Designing a minibinder against thioredoxin

The target is thioredoxin, with this sequence: MATIDVTEENFEQTVTSEGITLVDAWADWCGPCKRFAPVYEKASEEHTDATFAKLDTEANQGLASALEIQSIPTLMIFRDGILVFREAGALPPAALEDLLKQVKDLDMAEVRRQVEEQNAQQA

The starting binder has this sequence: SRREMLERTAYFFAAAAVESQYPRFRRLARMLREAESERDVEEVKRYLRELLSDEEFSRRISKMHRFMLRKYLERLER

Predicted structure:
Amino acid sequence: MATIDVTEENFEQTVTSEGITLVDAWADWCGPCKRFAPVYEKASEEHTDATFAKLDTEANQGLASALEIQSIPTLMIFRDGILVFREAGALPPAALEDLLKQVKDLDMAEVRRQVEEQNAQQA
Amino acid sequence: SRREMLERTAYFFAAAAVESQYPRFRRLARMLREAESERDVEEVKRYLRELLSDEEFSRRISKMHRFMLRKYLERLER
Repeated sequence: MATIDVTEENFEQTVTSEGITLVDAWADWCGPCKRFAPVYEKASEEHTDATFAKLDTEANQGLASALEIQSIPTLMIFRDGILVFREAGALPPAALEDLLKQVKDLDMAEVRRQVEEQNAQQA
Repeated sequence: SRREMLERTAYFFAAAAVESQYPRFRRLARMLREAESERDVEEVKRYLRELLSDEEFSRRISKMHRFMLRKYLERLER
């Protein structure tokens, strides 16, 4: 088991850490969440260079509300503190692998430069 | 390291500034990116407190961004 749990107390620090952090928001009553869980767990064992976090929305209702989670499962991915993916819905294994490849292939210097350029246009 | 943490947090809020078009997030991101001394960090904390105490700003930003502002300030104060 290579996943970690996030709560209100560790969420901010976890998602702003170096590298890739995923967050799977789930609940026991959610059928699609339960079908996604083994896909997510397997990916966590194969991609040990990323942090696979889980947010139990029933146990952490305040955090789930703060993140404006309106449907589950919801997957968020951060890279070096930047939220680069957020979608509701479970992913099949091939889609999750493709998404991780895309996130790992991001040119983060370019992403940061684009963010700074957009902000400079608003100065 | 603290510098690396500040830089990653700076880019979280820089992206928030792009999404929201709110200049206070742009200012926060710049302050975080440029912070080097303990005085700079104290100025960041003061600005975070100012933002969180501004009821109009707090109401207008997303819940996620408000949550992240609060938690980051708590982390800096520890």

All structures and binding changes described here come from a model's prediction of each variant's interface, not from measurement.

What does p.Arg75Ala, in the binder's fifth helix, do to the complex? It is predicted to destabilize it severely. Arg75 forms a salt bridge with target Glu12, rests against target Gln13 and hydrogen-bonds to target Thr16. With alanine, the binder cannot be placed reliably, probably because a methyl group has neither the reach nor the charge to replace these interactions. The starting design remains the current lead.

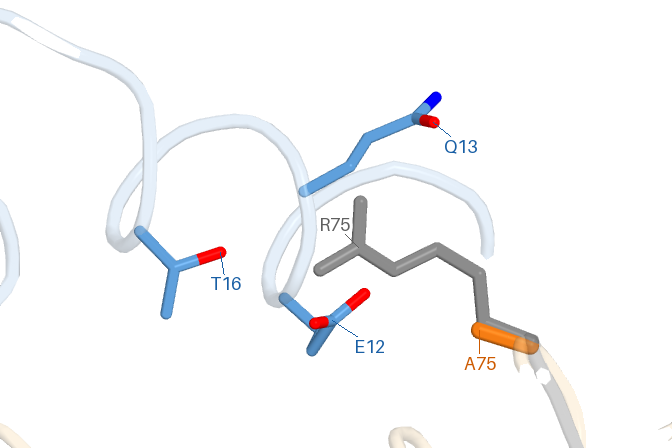
Close-up of p.Arg75Ala with target Glu12, Gln13 and Thr16, showing the old side chain in gray, the new one in orange and target residues in blue. Only one of the repeated predictions is pictured each time, with dashes for its possible hydrogen bonds; some don't hold up in repeat predictions, and the text doesn't count them.

How does p.Arg75Glu fare at the same position? This candidate ranks far worse than the current lead. No dependable structure emerges, so the reason has to be inferred: glutamate puts a negative charge where arginine pairs with target Glu12, which could turn attraction into repulsion.

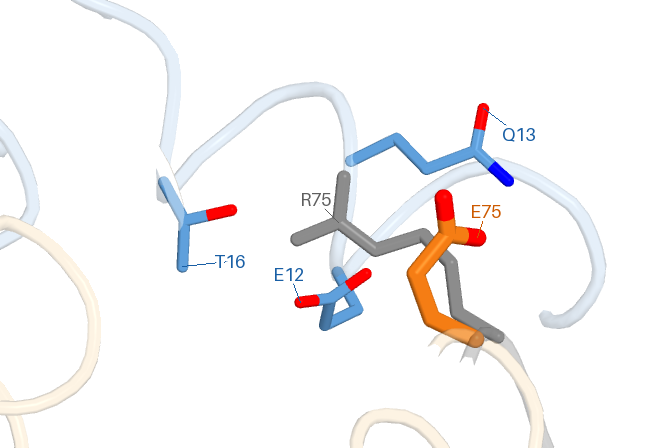
The p.Arg75Glu mutation beside target Glu12, Gln13 and Thr16.

What follows from p.Phe12Met in the binder's first helix? The prediction is a much less stable complex, so phenylalanine stays. Its ring lies against target Phe78 and Gly81, whereas the methionine candidate has no clear docking arrangement. Both side chains are hydrophobic, which suggests that the flat, rigid shape of the ring matters as well as its nonpolar character.

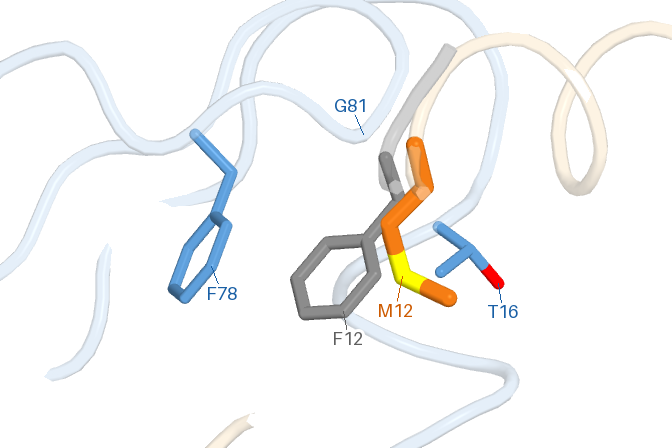
The p.Phe12Met mutation with target Thr16, Phe78 and Gly81.

How does p.Arg8Lys, also in the first helix, compare with the current lead? It ranks far worse and is dropped. Arg8 hydrogen-bonds to the backbone of target Thr16 and lies along target Ser17, Glu18 and Asp80. Lysine keeps the positive charge, yet the binder's placement becomes uncertain. Charge alone therefore seems not to be what this site needs.

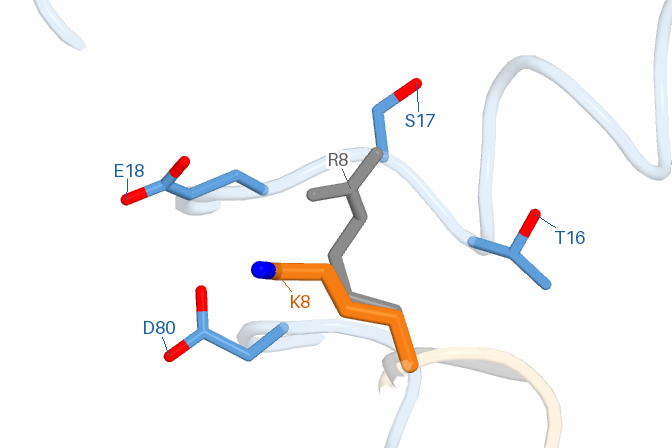
The p.Arg8Lys mutation among target Thr16, Ser17, Glu18 and Asp80.

What is the effect of p.Arg26Met in the binder's second helix? It is predicted to destabilize the complex and is not kept. Arg26 touches Asn119 and Gln122 near the target's C-terminus and donates a hydrogen bond to the Gln122 backbone. Methionine is long but uncharged and cannot donate that bond. This may explain the decline, although the modelled arrangement is too doubtful to show new contacts.

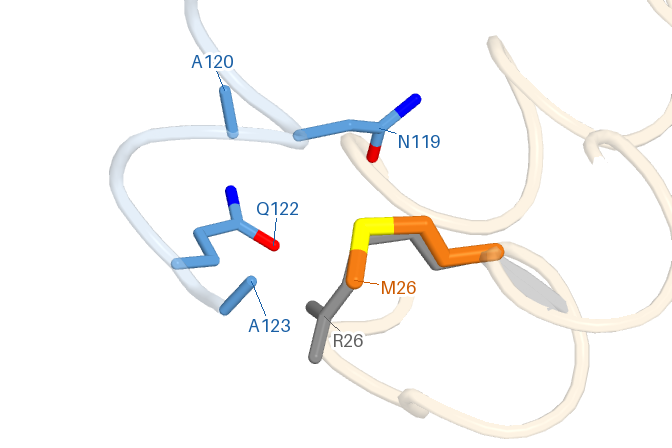
The p.Arg26Met mutation near target Asn119, Ala120, Gln122 and Ala123.

Where does p.Arg75Pro rank? It falls far below the current lead, with no trustworthy binding geometry. Proline cannot reproduce arginine's salt bridge to target Glu12 or its hydrogen bond to target Thr16. It also lacks a backbone amide hydrogen, so it may disturb the end of the binder's fifth helix.

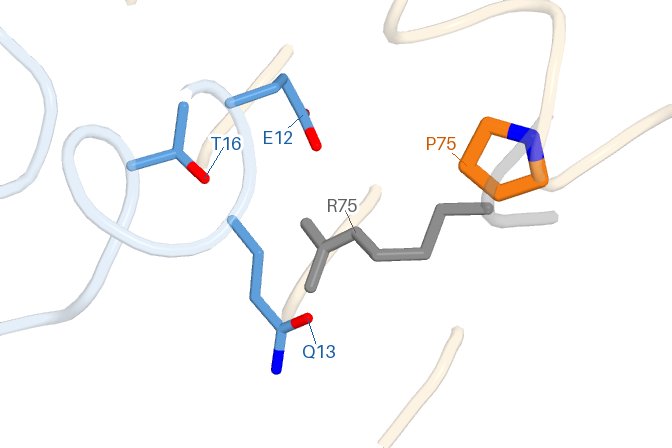
The p.Arg75Pro mutation with target Glu12, Gln13 and Thr16.

What happens with p.Tyr11Arg in the first helix? Strong destabilization is predicted, and the starting design stays in place. Tyr11 sits against target Ile82, Arg112 and Glu116 and hydrogen-bonds to that glutamate. Arginine might in principle pair with Glu116, but it removes the aromatic ring and brings a positive charge toward Arg112. Either could be costly, though the structure is too uncertain to tell.

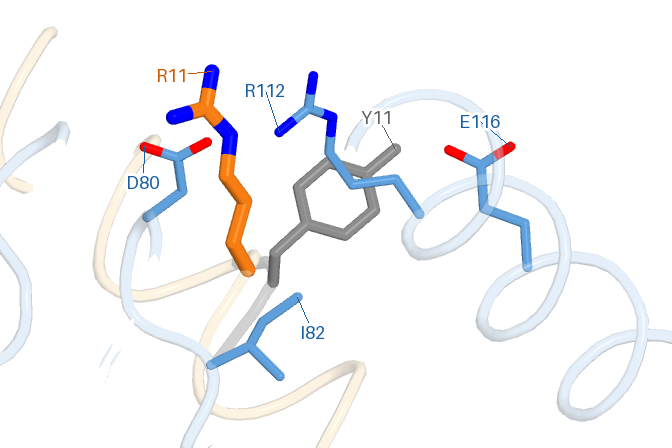
The p.Tyr11Arg mutation beside target Asp80, Ile82, Arg112 and Glu116.

How does the complex respond to p.Gln21Gly, in the loop after the binder's first helix? The mutation is predicted to stabilize it, and this candidate becomes the current lead. Gln21 contacts target Gln122 and hydrogen-bonds to it, while glycine only grazes that residue. Meanwhile, binder Arg26 gains a contact with target Ala123. A more flexible loop may let the neighbouring helix settle against the target's end, outweighing the lost hydrogen bond.

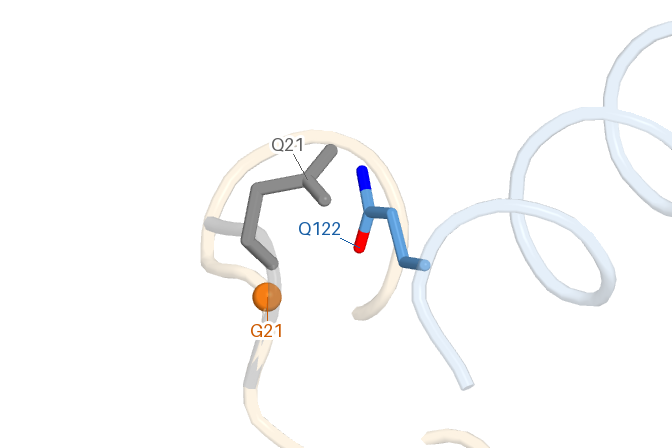
The p.Gln21Gly mutation next to target Gln122.

What comes of adding p.Ala15Gln in the first helix? The candidate ranks far better and takes over as the current lead, carrying Gly21 with it. Ala15 hardly reaches target Val115, but glutamine extends to target Leu83, in a strand, resting against it and hydrogen-bonding to its backbone. Binder Phe12 loses its contact with target Gly81. The likely benefit is that a longer, polar side chain spans a gap and finds a backbone partner beyond alanine's reach.

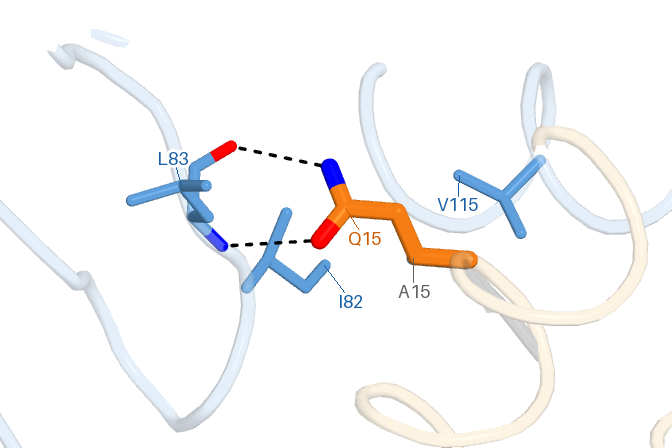
The p.Ala15Gln mutation with target Ile82, Leu83 and Val115.

How does p.Arg26Gln + p.Phe67Tyr, in the second and fifth helices, perform? The pair is predicted to destabilize the complex greatly, and neither mutation is kept. In the current lead, Arg26 lies against target Asn119 and Ala123, whereas glutamine only brushes Asn119. Phe67 nestles among target Glu8, Phe11, Leu63 and Ala66; tyrosine loses Ala66 but adds a hydrogen bond to the Glu8 backbone. Nearby, binder Lys63 trades contact with target Glu68 for a hydrogen bond to target Ser65, and binder Lys71 gives up its bond to the Glu8 backbone while leaning onto target Glu9. The decline cannot be assigned to either mutation alone.

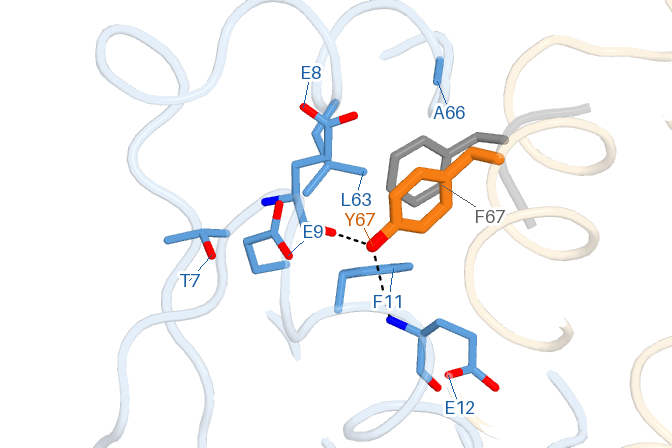
The p.Phe67Tyr mutation amid target residues including Glu8, Phe11, Leu63 and Ala66.

What does p.Tyr11Arg + p.Arg75Glu do to the current lead? The resulting candidate ranks far worse. It gives up both tyrosine's hydrogen bond to target Glu116 and arginine's salt bridge to target Glu12, and no convincing bound structure is found. Each mutation also ranks poorly alone in the starting design, and Gln15 and Gly21 evidently cannot offset the two together.

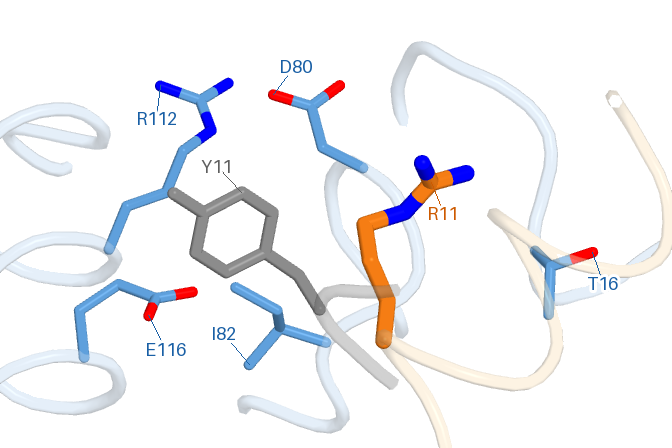
The p.Tyr11Arg mutation with target Thr16, Asp80, Ile82, Arg112 and Glu116.

And what of p.Arg26Leu on its own? A large loss of stability is predicted, so arginine stays. Leucine still meets target Asn119 but no longer reaches target Ala123. New contacts from binder Phe12 to target Gly81 and from binder Lys71 to target Glu8 do not compensate. Taken with the methionine result, this suggests that hydrophobic bulk is a poor substitute for arginine's length and charged tip near the target's C-terminus.

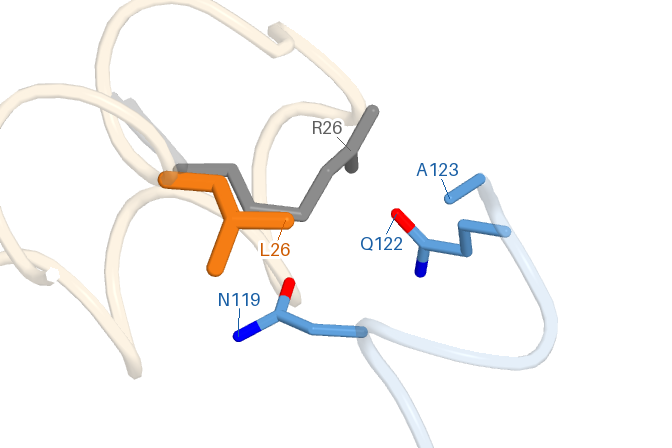
The p.Arg26Leu mutation near target Asn119, Gln122 and Ala123.

Where does p.Arg8Asn + p.Lys71Arg, in the first and fifth helices, stand? It ranks about level with the current lead, which is retained. Asn8 keeps the hydrogen bond to the target's Thr16 backbone and the contact with Asp80, loses Ser17 and Glu18, and gains a hydrogen bond to target Arg112. Binder Glu7 also forms a salt bridge with Arg112. Arg71 preserves lysine's interactions with target Glu8, Glu9 and Glu12, and adds packing against Glu9 and a hydrogen bond to its backbone. The mutations may each be neutral, or their effects may cancel.

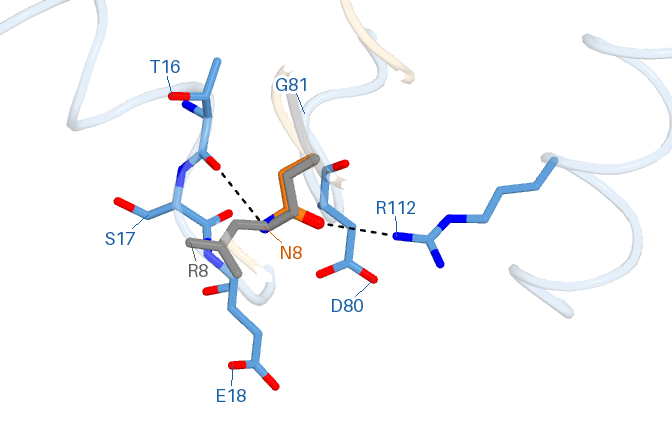
The p.Arg8Asn mutation with target Thr16, Ser17, Glu18, Asp80, Gly81 and Arg112.

What results from p.Pro23Ala + p.Tyr72Phe, in the second and fifth helices? Together they are predicted to stabilize the complex, and both enter the current lead. Neither proline nor alanine at binder position 23 makes a lasting contact with the target, and Phe72 rests on target Glu12 just as tyrosine does. The contacts thus leave the gain unexplained. Alanine may suit the helix better, or the ring may sit better without its hydroxyl, but neither mutation is tested separately.

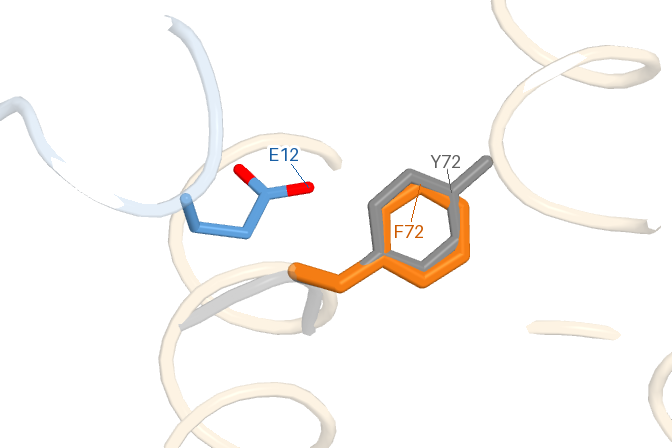
The p.Tyr72Phe mutation beside target Glu12.

How does p.Arg8Val affect the complex? Predicted stability is essentially unchanged, and the current lead keeps arginine. Valine loses the hydrogen bond to the target's Thr16 backbone but touches target Thr16, Ser17, Glu18 and Asp80. Binder Phe12 now also meets Thr16, and binder Lys63 hydrogen-bonds to target Ser65. Neither the charge nor the hydrogen bond of Arg8 seems essential here. Why lysine does so poorly is unclear, although it is tested in the starting design, which may be less forgiving.

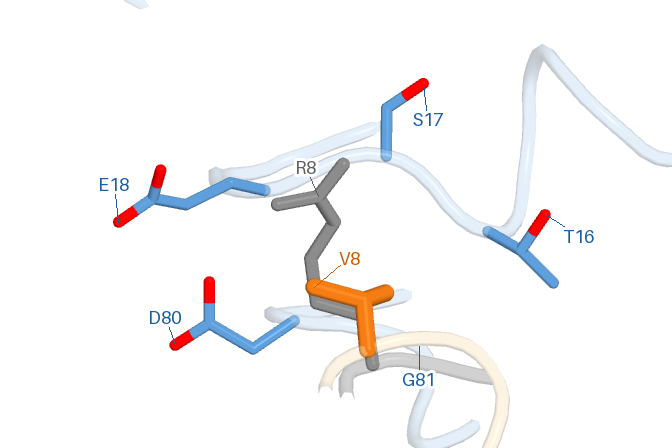
The p.Arg8Val mutation among target Thr16, Ser17, Glu18, Asp80 and Gly81.

What about p.Thr9Asn, one position along the first helix? It ranks worse and is set aside. Thr9 only skims target Glu12 and Thr16, while asparagine hydrogen-bonds to Glu12, and binder Arg8 gains packing against Thr16. However, binder Tyr11 loses its hold on target Glu116, hydrogen bond included, and binder Gln15 no longer packs against target Leu83. The new bond may shift the helix at the expense of more useful interactions farther along.

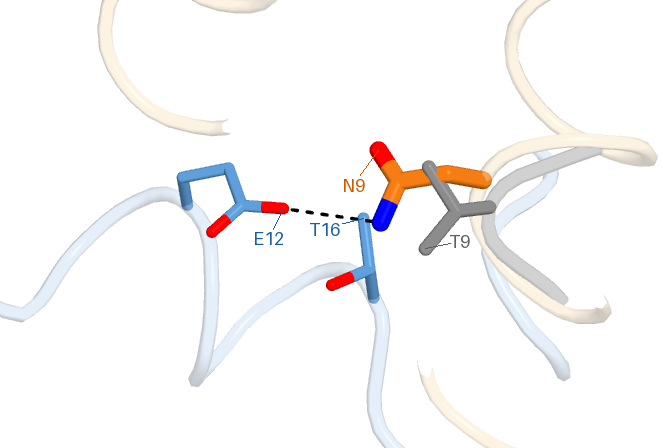
The p.Thr9Asn mutation next to target Glu12 and Thr16.

How does p.Tyr11Arg + p.Phe72Leu compare with the current lead? It is predicted to destabilize the complex sharply. Arg11 still touches target Ile82 and Arg112, but it loses target Glu116 and places its positive charge close to that of Arg112. Leu72 scarcely reaches target Glu12, where the phenylalanine ring rests. Charge repulsion would fit every candidate containing Arg11, though the leucine's share of this decline is unknown.

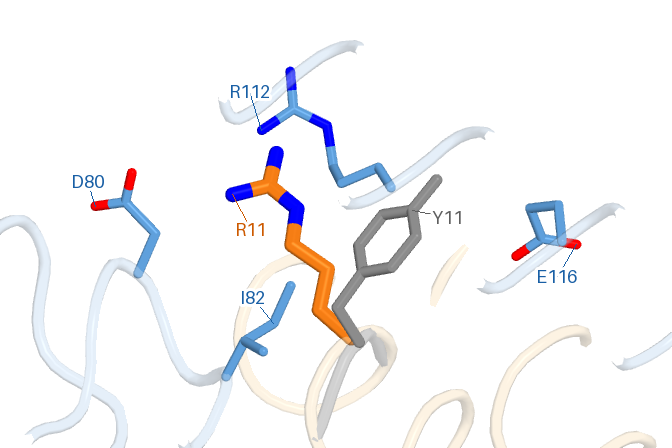
The p.Tyr11Arg mutation shown with target Asp80, Ile82, Arg112 and Glu116.

The best design overall carries p.Ala15Gln + p.Gln21Gly + p.Pro23Ala + p.Tyr72Phe. It ranks far better than the starting binder, and its interface is predicted with confidence.

Its sequence is: SRREMLERTAYFFAQAAVESGYARFRRLARMLREAESERDVEEVKRYLRELLSDEEFSRRISKMHRFMLRKFLERLER

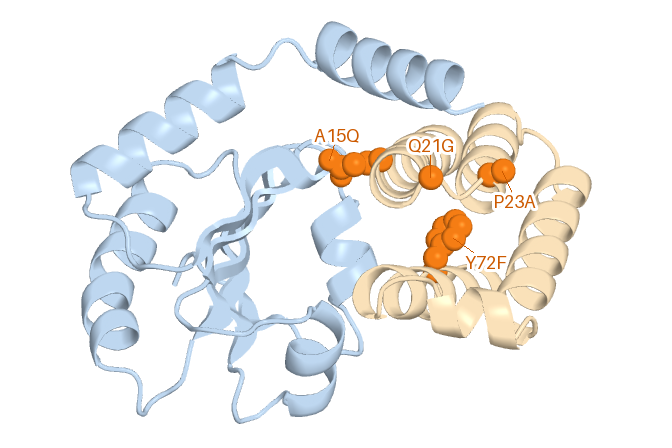
The whole final complex, with the target in pale blue, the binder in pale orange and the side chains that differ from the start as orange spheres.

Against thioredoxin, the predictions favor a first helix with aromatic side chains at binder positions 11 and 12: tyrosine against target Ile82, Arg112 and Glu116, and phenylalanine against target Phe78. Glutamine at binder position 15, reaching the backbone of target Leu83, brings the largest predicted gain. Beyond that helix, they favor glycine at loop position 21 and arginine at position 26, long enough to meet target Asn119 and Ala123. Binder position 8 is more permissive in the improved designs, accepting valine, or asparagine alongside Arg71.

In the fifth helix, the clearest predicted preference is for arginine at binder position 75, paired with target Glu12. Binder Arg70 and Lys71 face the same acidic stretch, while binder Met64, Phe67 and Met68 cover a largely hydrophobic surface that includes target Phe11, Leu63, Leu67 and Phe78. The case for these supporting residues rests on modelled contacts, since none is changed alone. Binder Phe72 and Ala23 are favored as a pair.

The predictions argue against a positive charge at binder position 11 beside target Arg112, against alanine, glutamate or proline at 75, and against methionine at 12 or a hydrophobic replacement at 26. They also disfavor asparagine at 9 and, at least in the starting design, lysine at 8. An added hydrogen bond is no guarantee of better predicted binding, so each one is best weighed against the contacts it displaces elsewhere.